Student: Which surface of the target does this binder cover?

Tutor: The target is a sulfurtransferase from Actinomycetes, or possibly one domain of it. An 88-residue minibinder lies across several of its strands and their flanking loops, a surface mixing hydrophobic and charged side chains. All structures and binding effects here, however believable, are computed rather than measured.

Student: The target sequence is: MGVNYMVVAMDPTQQMIDAEAFLQAAQRRWPGCQAVVEDPATHISDATVVSPPDAPPFSVIHFPDNRFITTDAHPQVAAEIAAWIRSLHPDPSLVLWYTDEGFTGHTVLTPGITPTQIDHQWVDHRDHDPYTEYPQYVY

The starting binder is: RRLRLIVRFRYRKGRPPPFADLLSAPGQAELEIDAPPDPDRPGELSEEAEDRVEREAARVIDEEDAGSALVRVNAGDFVALYVFEPLD

This is the structural model for those sequences.
């Protein structure tokens, strides 16, 4: 099992992207990827992107609330995916976090953020308790 | 039955982050188990514990004819959430 990274719309009233737009954007970003519409009656996720066959393997999984996207990519590619997801949203009021499966830290994905900035702006939750510092999102 | 792991998420003992609710779905089987953390890797489950989680998920999916399973593992000072779907 691989390590999961995720992009989350932290405000429950917000959404980042719907499944159709997600799949269309993924096909432009990774020509040759597999874009799969999942049946929401039988799957918890509603769309999956699988990397092209001649690229390092990864998947990107979209969930029906339009607030949650996960990836099993290695950390460098996961940061690229997070930056890409943020780039699809011009609205600076949208609060997106990039985090990992251990909830060991996060980066706030601001408009125009780069993969290098995602790594440099990582907030380590061992040093910064998110329940204390971000109580409006982590409660 | 063969399963696909959709999400794995861990958080320290206390309250889960609110977005953990996004892992729940209608028609999902839910299961709670206790397992010790890996003694060599704090904050992680052993391979044996993860194998047990997968076996229990397969069992409840079959028993309930469910589309997915959410397994909540109490591992002392952290909780691990696993979401599985059948591969077919």
């Amino acid at each position: 099992m691989g390590v999961n990274y995720m992009v989350v719309a932290m405000d429950p009233t917000q959404q980042m992207i719907d499944a159709e737009a997600f799949l269309q954007a993924a096909q432009r970003r990774w020509p040759g990827c597999q874009a799969v519409v999942e049946d929401p009656a039988t799957h918890i996720s509603d769309a999956t992107v699988v990397s092209p066959p001649d690229a390092p393997p990864f998947s990107v999984i979209h969930f029906p609330d339009n607030r949650f996207i996960t990836t099993d990519a290695h950390p460098q590619v996961a940061a690229e995916i997070a930056a890409w997801i943020r780039s699809l949203h011009p609205d600076p009021s949208l609060v997106l976090w990039y985090t990992d499966e251990g909830f060991t830290g996060h980066t706030v994905l601001t408009p125009g953020i780069t993969p290098t900035q995602i790594d440099h702006q990582w907030v380590d939750h061992r040093d910064h308790d998110p329940y204390t510092e971000y109580p409006q999102y982590v409660y | 039955r063969r399963l696909r792991l959709i999400v794995r998420f861990r958080y320290r003992k206390g309250r889960p982050p609110p977005f953990a609710d996004l892992l729940s779905a209608p028609g999902q089987a839910e299961l709670e188990i206790d397992a010790p953390p890996d003694p060599d890797r704090p904050g992680e489950l052993s391979e044996e514990a993860e194998d047990r989680v997968e076996r229990e998920a397969a069992r409840v999916i079959d028993e309930e004819d469910a589309g997915s399973a959410l397994v909540r593992v109490n591992a002392g000072d952290f909780v691990a959430l696993y979401v599985f779907e059948p591969l077919d």

What happens with the binder mutations F19→H + E85→D? Loop residue F19 rests against target V8, M10 and F103, while E85, in the fourth strand, touches target H43 and hydrogen-bonds to the I44 backbone.

Tutor: This variant is expected to be a weaker binder, so the starting design remains the current lead. H19 loses target M10, and D85 hydrogen-bonds to H43 instead of I44. A polar ring may suit that hydrophobic patch poorly, though either mutation could be responsible.

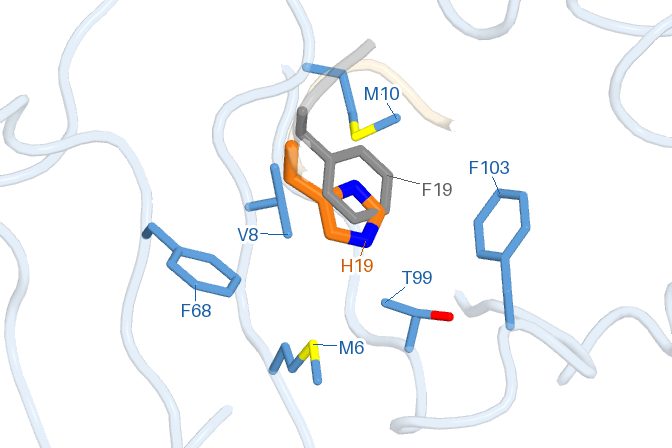
F19→H, with the old side chain gray, the new one orange, and target residues including V8, M10 and F103 blue. Throughout, dashed lines are the polar contacts of just the one model drawn; some don't hold up in repeat predictions, and the text doesn't count them.

Student: What about L22→H + L87→V, both in loops? L22 lies against target D65, R67 and F68; L87 has no lasting contact.

Tutor: The pair is predicted to stabilize the complex and is carried forward. H22 keeps target R67 and F68 and hydrogen-bonds to D65, which a leucine side chain cannot do. V87 stays unengaged, making histidine the likelier contributor.

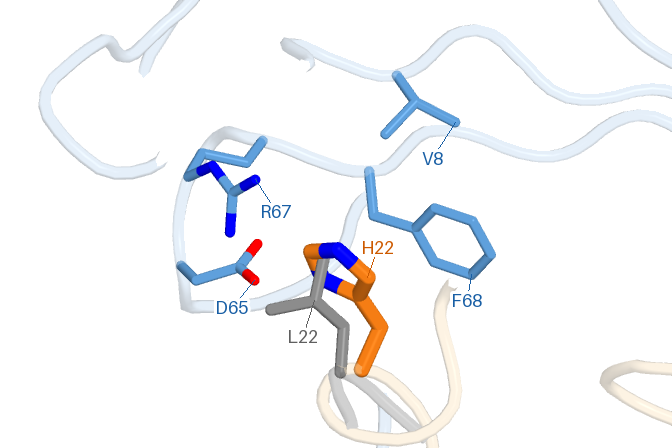
L22→H beside target V8, D65, R67 and F68.

Student: And I6→V, in the first strand? In the current lead, I6 touches target I44.

Tutor: By the model, this variant is more likely to bind, and it becomes the current lead. V6 settles against target I61 and F63, with a backbone hydrogen bond to T70. Binder R4 and E85 gain hydrogen bonds to target T48 and S45, respectively. The smaller side chain may let the strand sit more snugly.

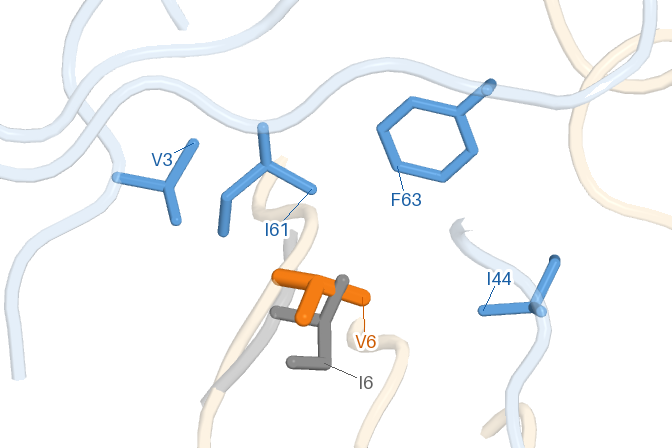
I6→V among target V3, I44, I61 and F63.

Student: How does V6→Y + H22→Y fare? These replace the valine on target I61 and F63 and the histidine bonded to target D65.

Tutor: It is far less likely to bind, by the model. No reliable bound arrangement emerges, so contacts cannot explain why. Crowding by either tyrosine is one possibility.

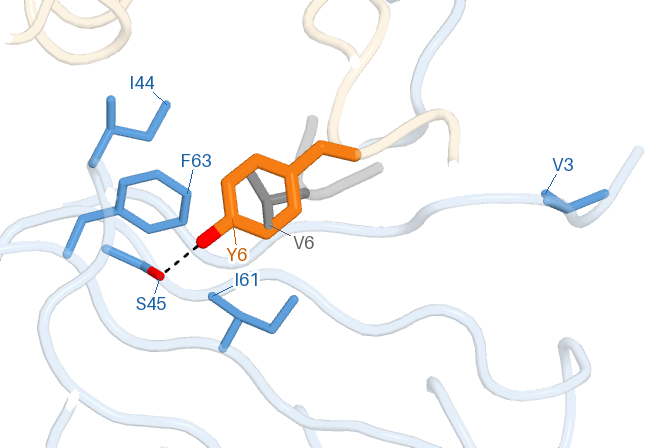
V6→Y with target I44, I61 and F63.

Student: Consider V7→A + Q28→L. V7 contacts target F63, while Q28, in the second strand, grazes target I44.

Tutor: A stronger binder is expected, and both mutations join the current lead. L28 rests against target I44, while A7 only brushes V3, F63, F68 and T70. Binder L23 also gains target F63. Better hydrophobic cover of I44 is a plausible reason, but the two effects are not separated.

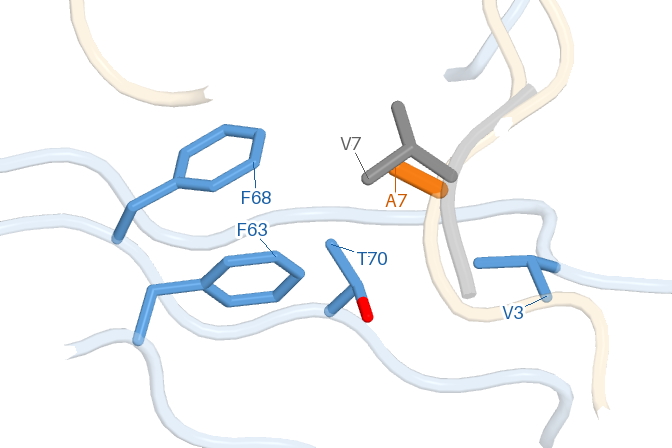
V7→A near target V3, F63, F68 and T70.

Student: What of D21→P + H22→L? Loop residue D21 skims target Y139; H22 touches target V8, R67 and F68 and bonds to D65.

Tutor: Together they are predicted to destabilize the complex. P21 has no steady partner, and L22 retains only target R67 and F68. This fits a preference for histidine, although proline may also strain the loop.

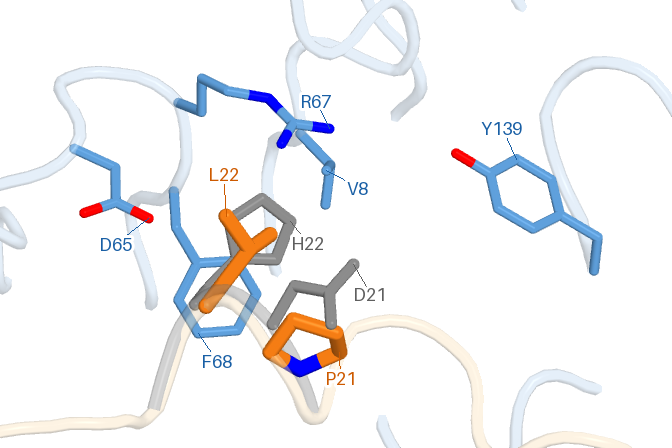
D21→P + H22→L with target V8, D65, R67, F68 and Y139.

Student: And H22→P alone, replacing that same partner of target D65 and F68?

Tutor: Binding is less likely, by the model. P22 makes no lasting contact with the target. Losing histidine's packing and hydrogen bond probably matters, as may proline's restricted backbone.

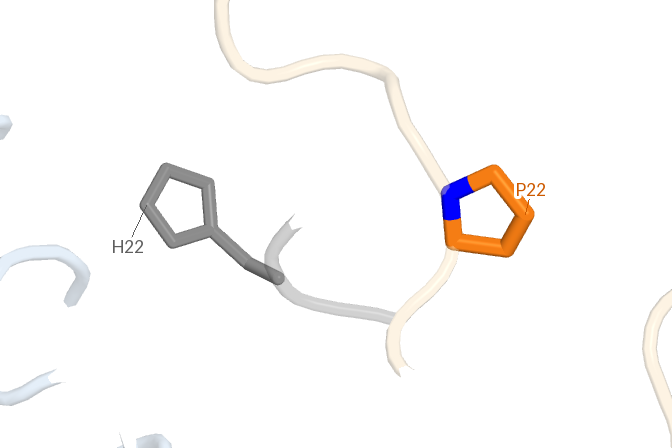
H22→P, with the old binder laid onto the new pose and no target residue close enough to draw.

Student: What does L28→V + G67→Y do? L28 sits on target I44, and loop residue G67 just reaches target T42.

Tutor: It is expected to make a much weaker binder. Yet V28 still meets target I44, and Y67 leans on T42, so these contacts offer little explanation. Shortening the leucine or losing glycine's flexibility could be costly.

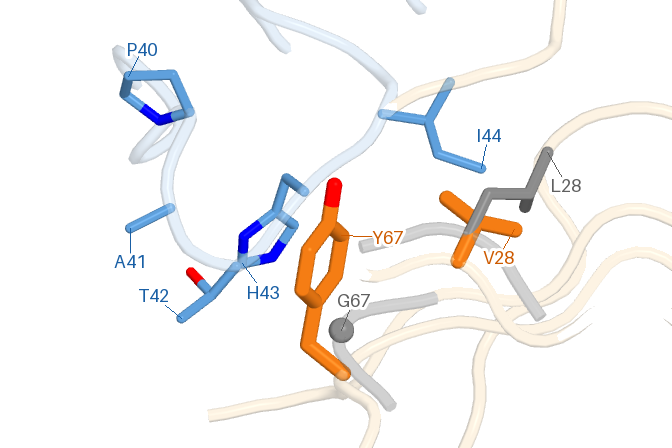
L28→V + G67→Y beside target T42, H43 and I44.

Student: How about D21→I + A25→M? D21 lightly contacts target Y139, and A25, in the same loop, touches target I44.

Tutor: This combination is predicted to destabilize the complex. I21 lacks a steady contact, while M25 spreads across target T42, H43 and I44. Wider contact need not help; perhaps an exposed isoleucine suits the loop less than aspartate does.

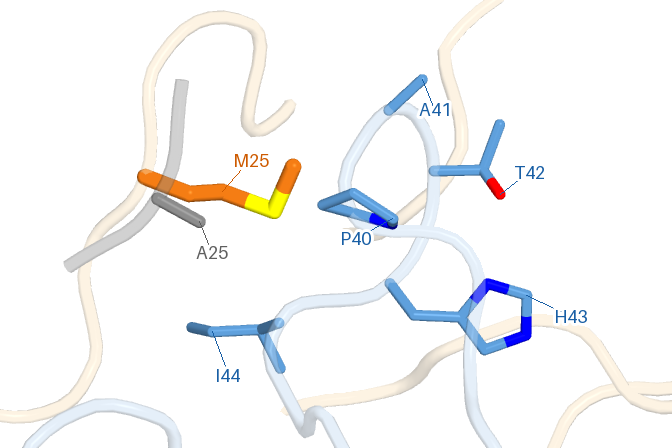
A25→M alongside target T42, H43 and I44.

Student: And A7→L + L28→G? A7 brushes the patch around target F63, and L28 covers target I44.

Tutor: By the model, that variant is much less likely to bind. L7 still makes only glancing contacts, and G28 loses target I44. Glycine removes a hydrophobic contact and may loosen the strand, though L7 could share the blame.

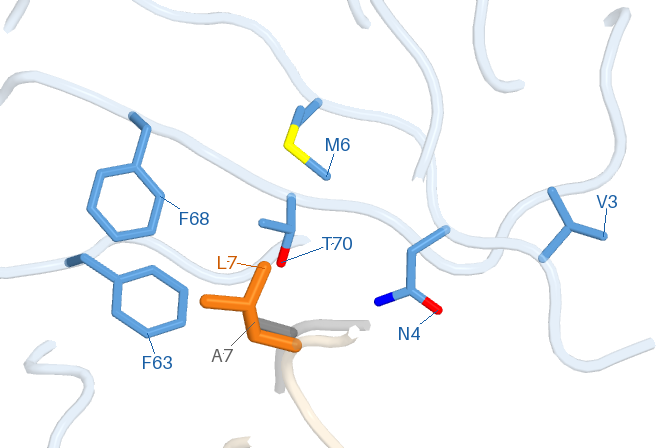
A7→L near target N4, M6, F63, F68 and T70.

Student: Take R15→Y + E50→W. Loop residue R15 forms a salt bridge with target D129 and touches Y131; E50, in the helix, grazes target M1.

Tutor: The expected result is a weaker binder. Y15 keeps target Y131, with a backbone hydrogen bond, and W50 lies against M1. The salt bridge disappears, and the aromatic contacts may not make up for it.

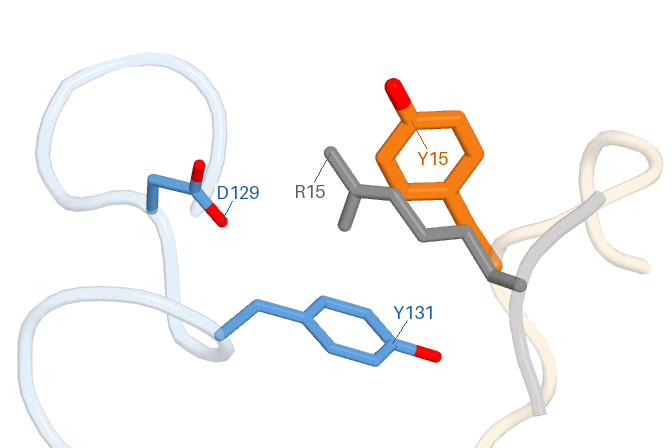
R15→Y beside target D129 and Y131.

Student: What about A7→F + E50→T? Both old residues make light contact, A7 around target F63 and E50 at target M1.

Tutor: They are predicted to destabilize the complex. F7 engages target M6 and F68, and T50 engages M1, but binder R4 loses target I61 and binder L23 loses target F63. The ring may displace neighbouring contacts.

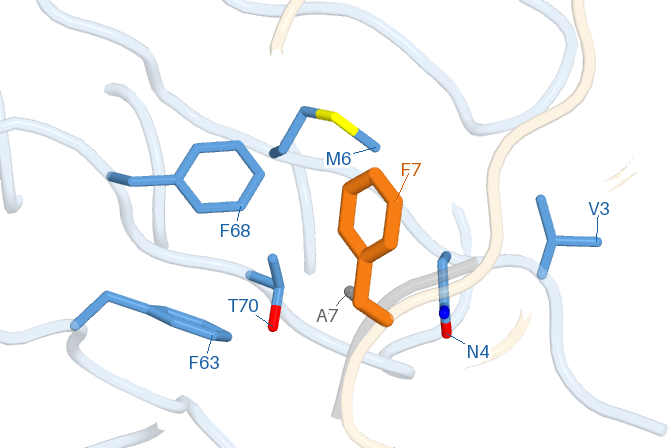
A7→F among target M6, F63, F68 and T70.

Student: What happens with L5→F + P18→L? L5, in the first strand, touches target M1 and V3; loop residue P18 meets target F103.

Tutor: A much weaker binder is expected. F5 keeps only target M1. L18 still reaches F103, but binder P16 loses its backbone hydrogen bond to target Y131. Proline may hold this loop in shape, although the phenylalanine could also hurt.

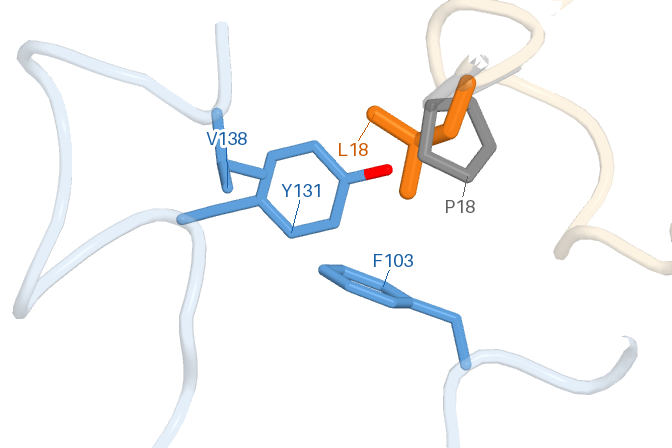
P18→L with target F103, Y131 and V138.

Student: Consider L28→V + D88→F. L28 lies on target I44, and D88, at the binder's C-terminus, sits near target E38, which is also negatively charged.

Tutor: This variant is far less likely to bind, by the model. V28 keeps target I44 and F88 rests on target H43, but binder R4 and V6 lose target I61 and F63, respectively. Both variants carrying L28→V fare badly, which casts suspicion on the shorter side chain, though neither isolates it.

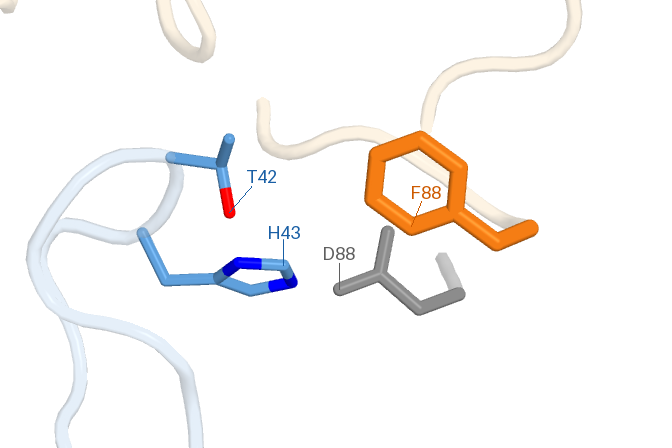
D88→F beside target T42 and H43.

Student: And V6→M, where valine sits against target I61 and F63?

Tutor: That mutation alone is predicted to destabilize the complex greatly. The methionine keeps target I61 and the backbone bond to T70 but loses F63, and binder P86 loses target H43. Taken with isoleucine and tyrosine, this suggests little room for anything larger than valine.

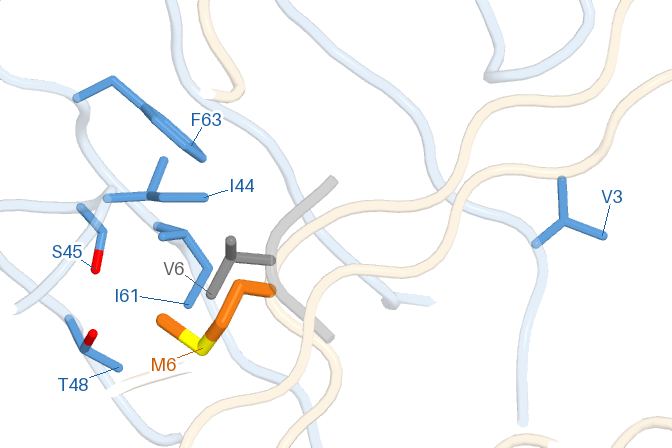
V6→M among target I44, T48, I61 and F63.

Student: How does R8→V fare? This first-strand arginine hydrogen-bonds to target N4 and the M1 backbone, and forms a salt bridge with E101.

Tutor: The variant is less likely to bind, by the model. Valine touches target N4 and E101, but its side chain offers neither charge nor hydrogen bonds, which this polar spot probably rewards.

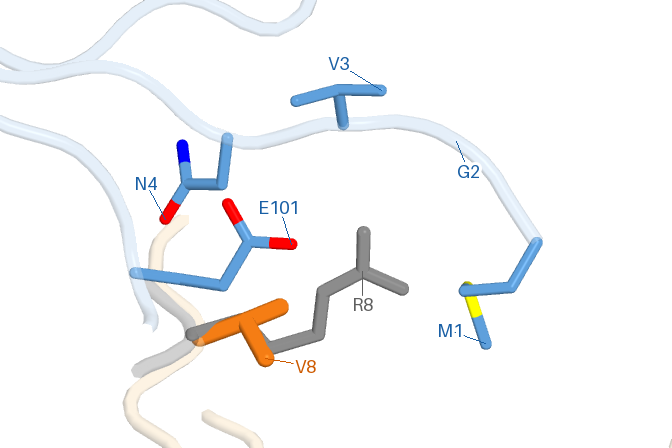
R8→V beside target M1, N4 and E101.

Student: What of H22→N + E54→L? H22 bonds to target D65 and touches V8, R67 and F68; helix residue E54 rests on target M1.

Tutor: The pair is predicted to destabilize the complex severely. N22 preserves the hydrogen bond to target D65 but loses the other partners, and L54 hardly reaches M1. The bond alone may be insufficient without histidine's ring, though L54 clouds that reading.

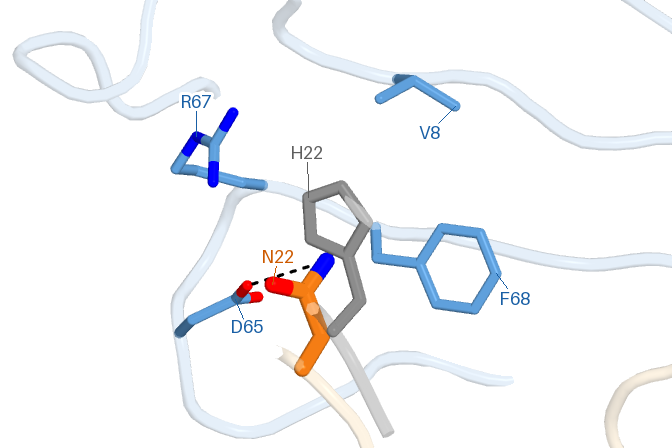
H22→N with target V8, D65, R67 and F68.

Student: And E54→Y by itself, replacing the glutamate on target M1?

Tutor: It is expected to give a weaker binder. Y54 finds no steady contact, and binder F84 also loses target M1. The bulky ring may disturb how the target's N-terminus sits against the binder.

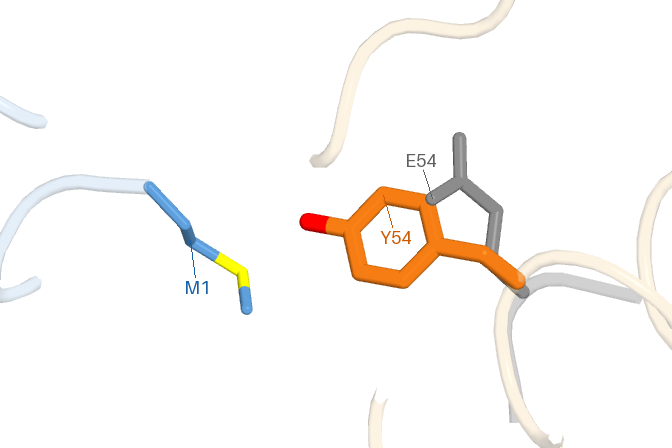
E54→Y and target M1.

Student: Which design comes out best overall?

Tutor: The one carrying I6→V + V7→A + L22→H + Q28→L + L87→V. It is expected to be a much stronger binder than the start, and its interface is predicted with confidence.

Its sequence is: RRLRLVARFRYRKGRPPPFADHLSAPGLAELEIDAPPDPDRPGELSEEAEDRVEREAARVIDEEDAGSALVRVNAGDFVALYVFEPVD

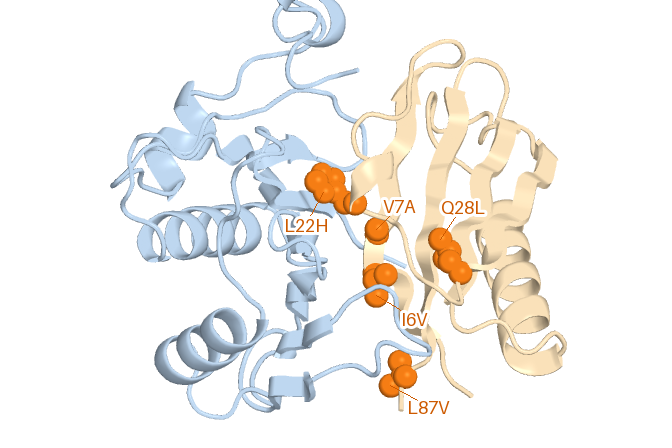
The whole final complex, with the target pale blue, the binder pale orange and side chains that differ from the start as orange spheres.

Student: So what does this target want from a binder?

Tutor: Along the binder's first strand, the predictions favor a compact valine at position 6 against target I61 and F63, and arginine at 8 for target N4 and E101. Binder R10 also pairs with E101, though no variant tests it. At 22 they favor histidine, which both hydrogen-bonds to target D65 and lies against R67 and F68. At 54, beside target M1, glutamate fares better than tyrosine.

Other preferences rest on paired mutations and are less certain: a small alanine at 7, leucine at 28 over target I44, phenylalanine at 19 in the patch around target V8, M10 and F103, proline at 18, and arginine at 15 for target D129. The predictions argue against enlarging binder positions 6 or 7, shrinking 28, putting proline at 22, or trading salt bridges for hydrophobic contact.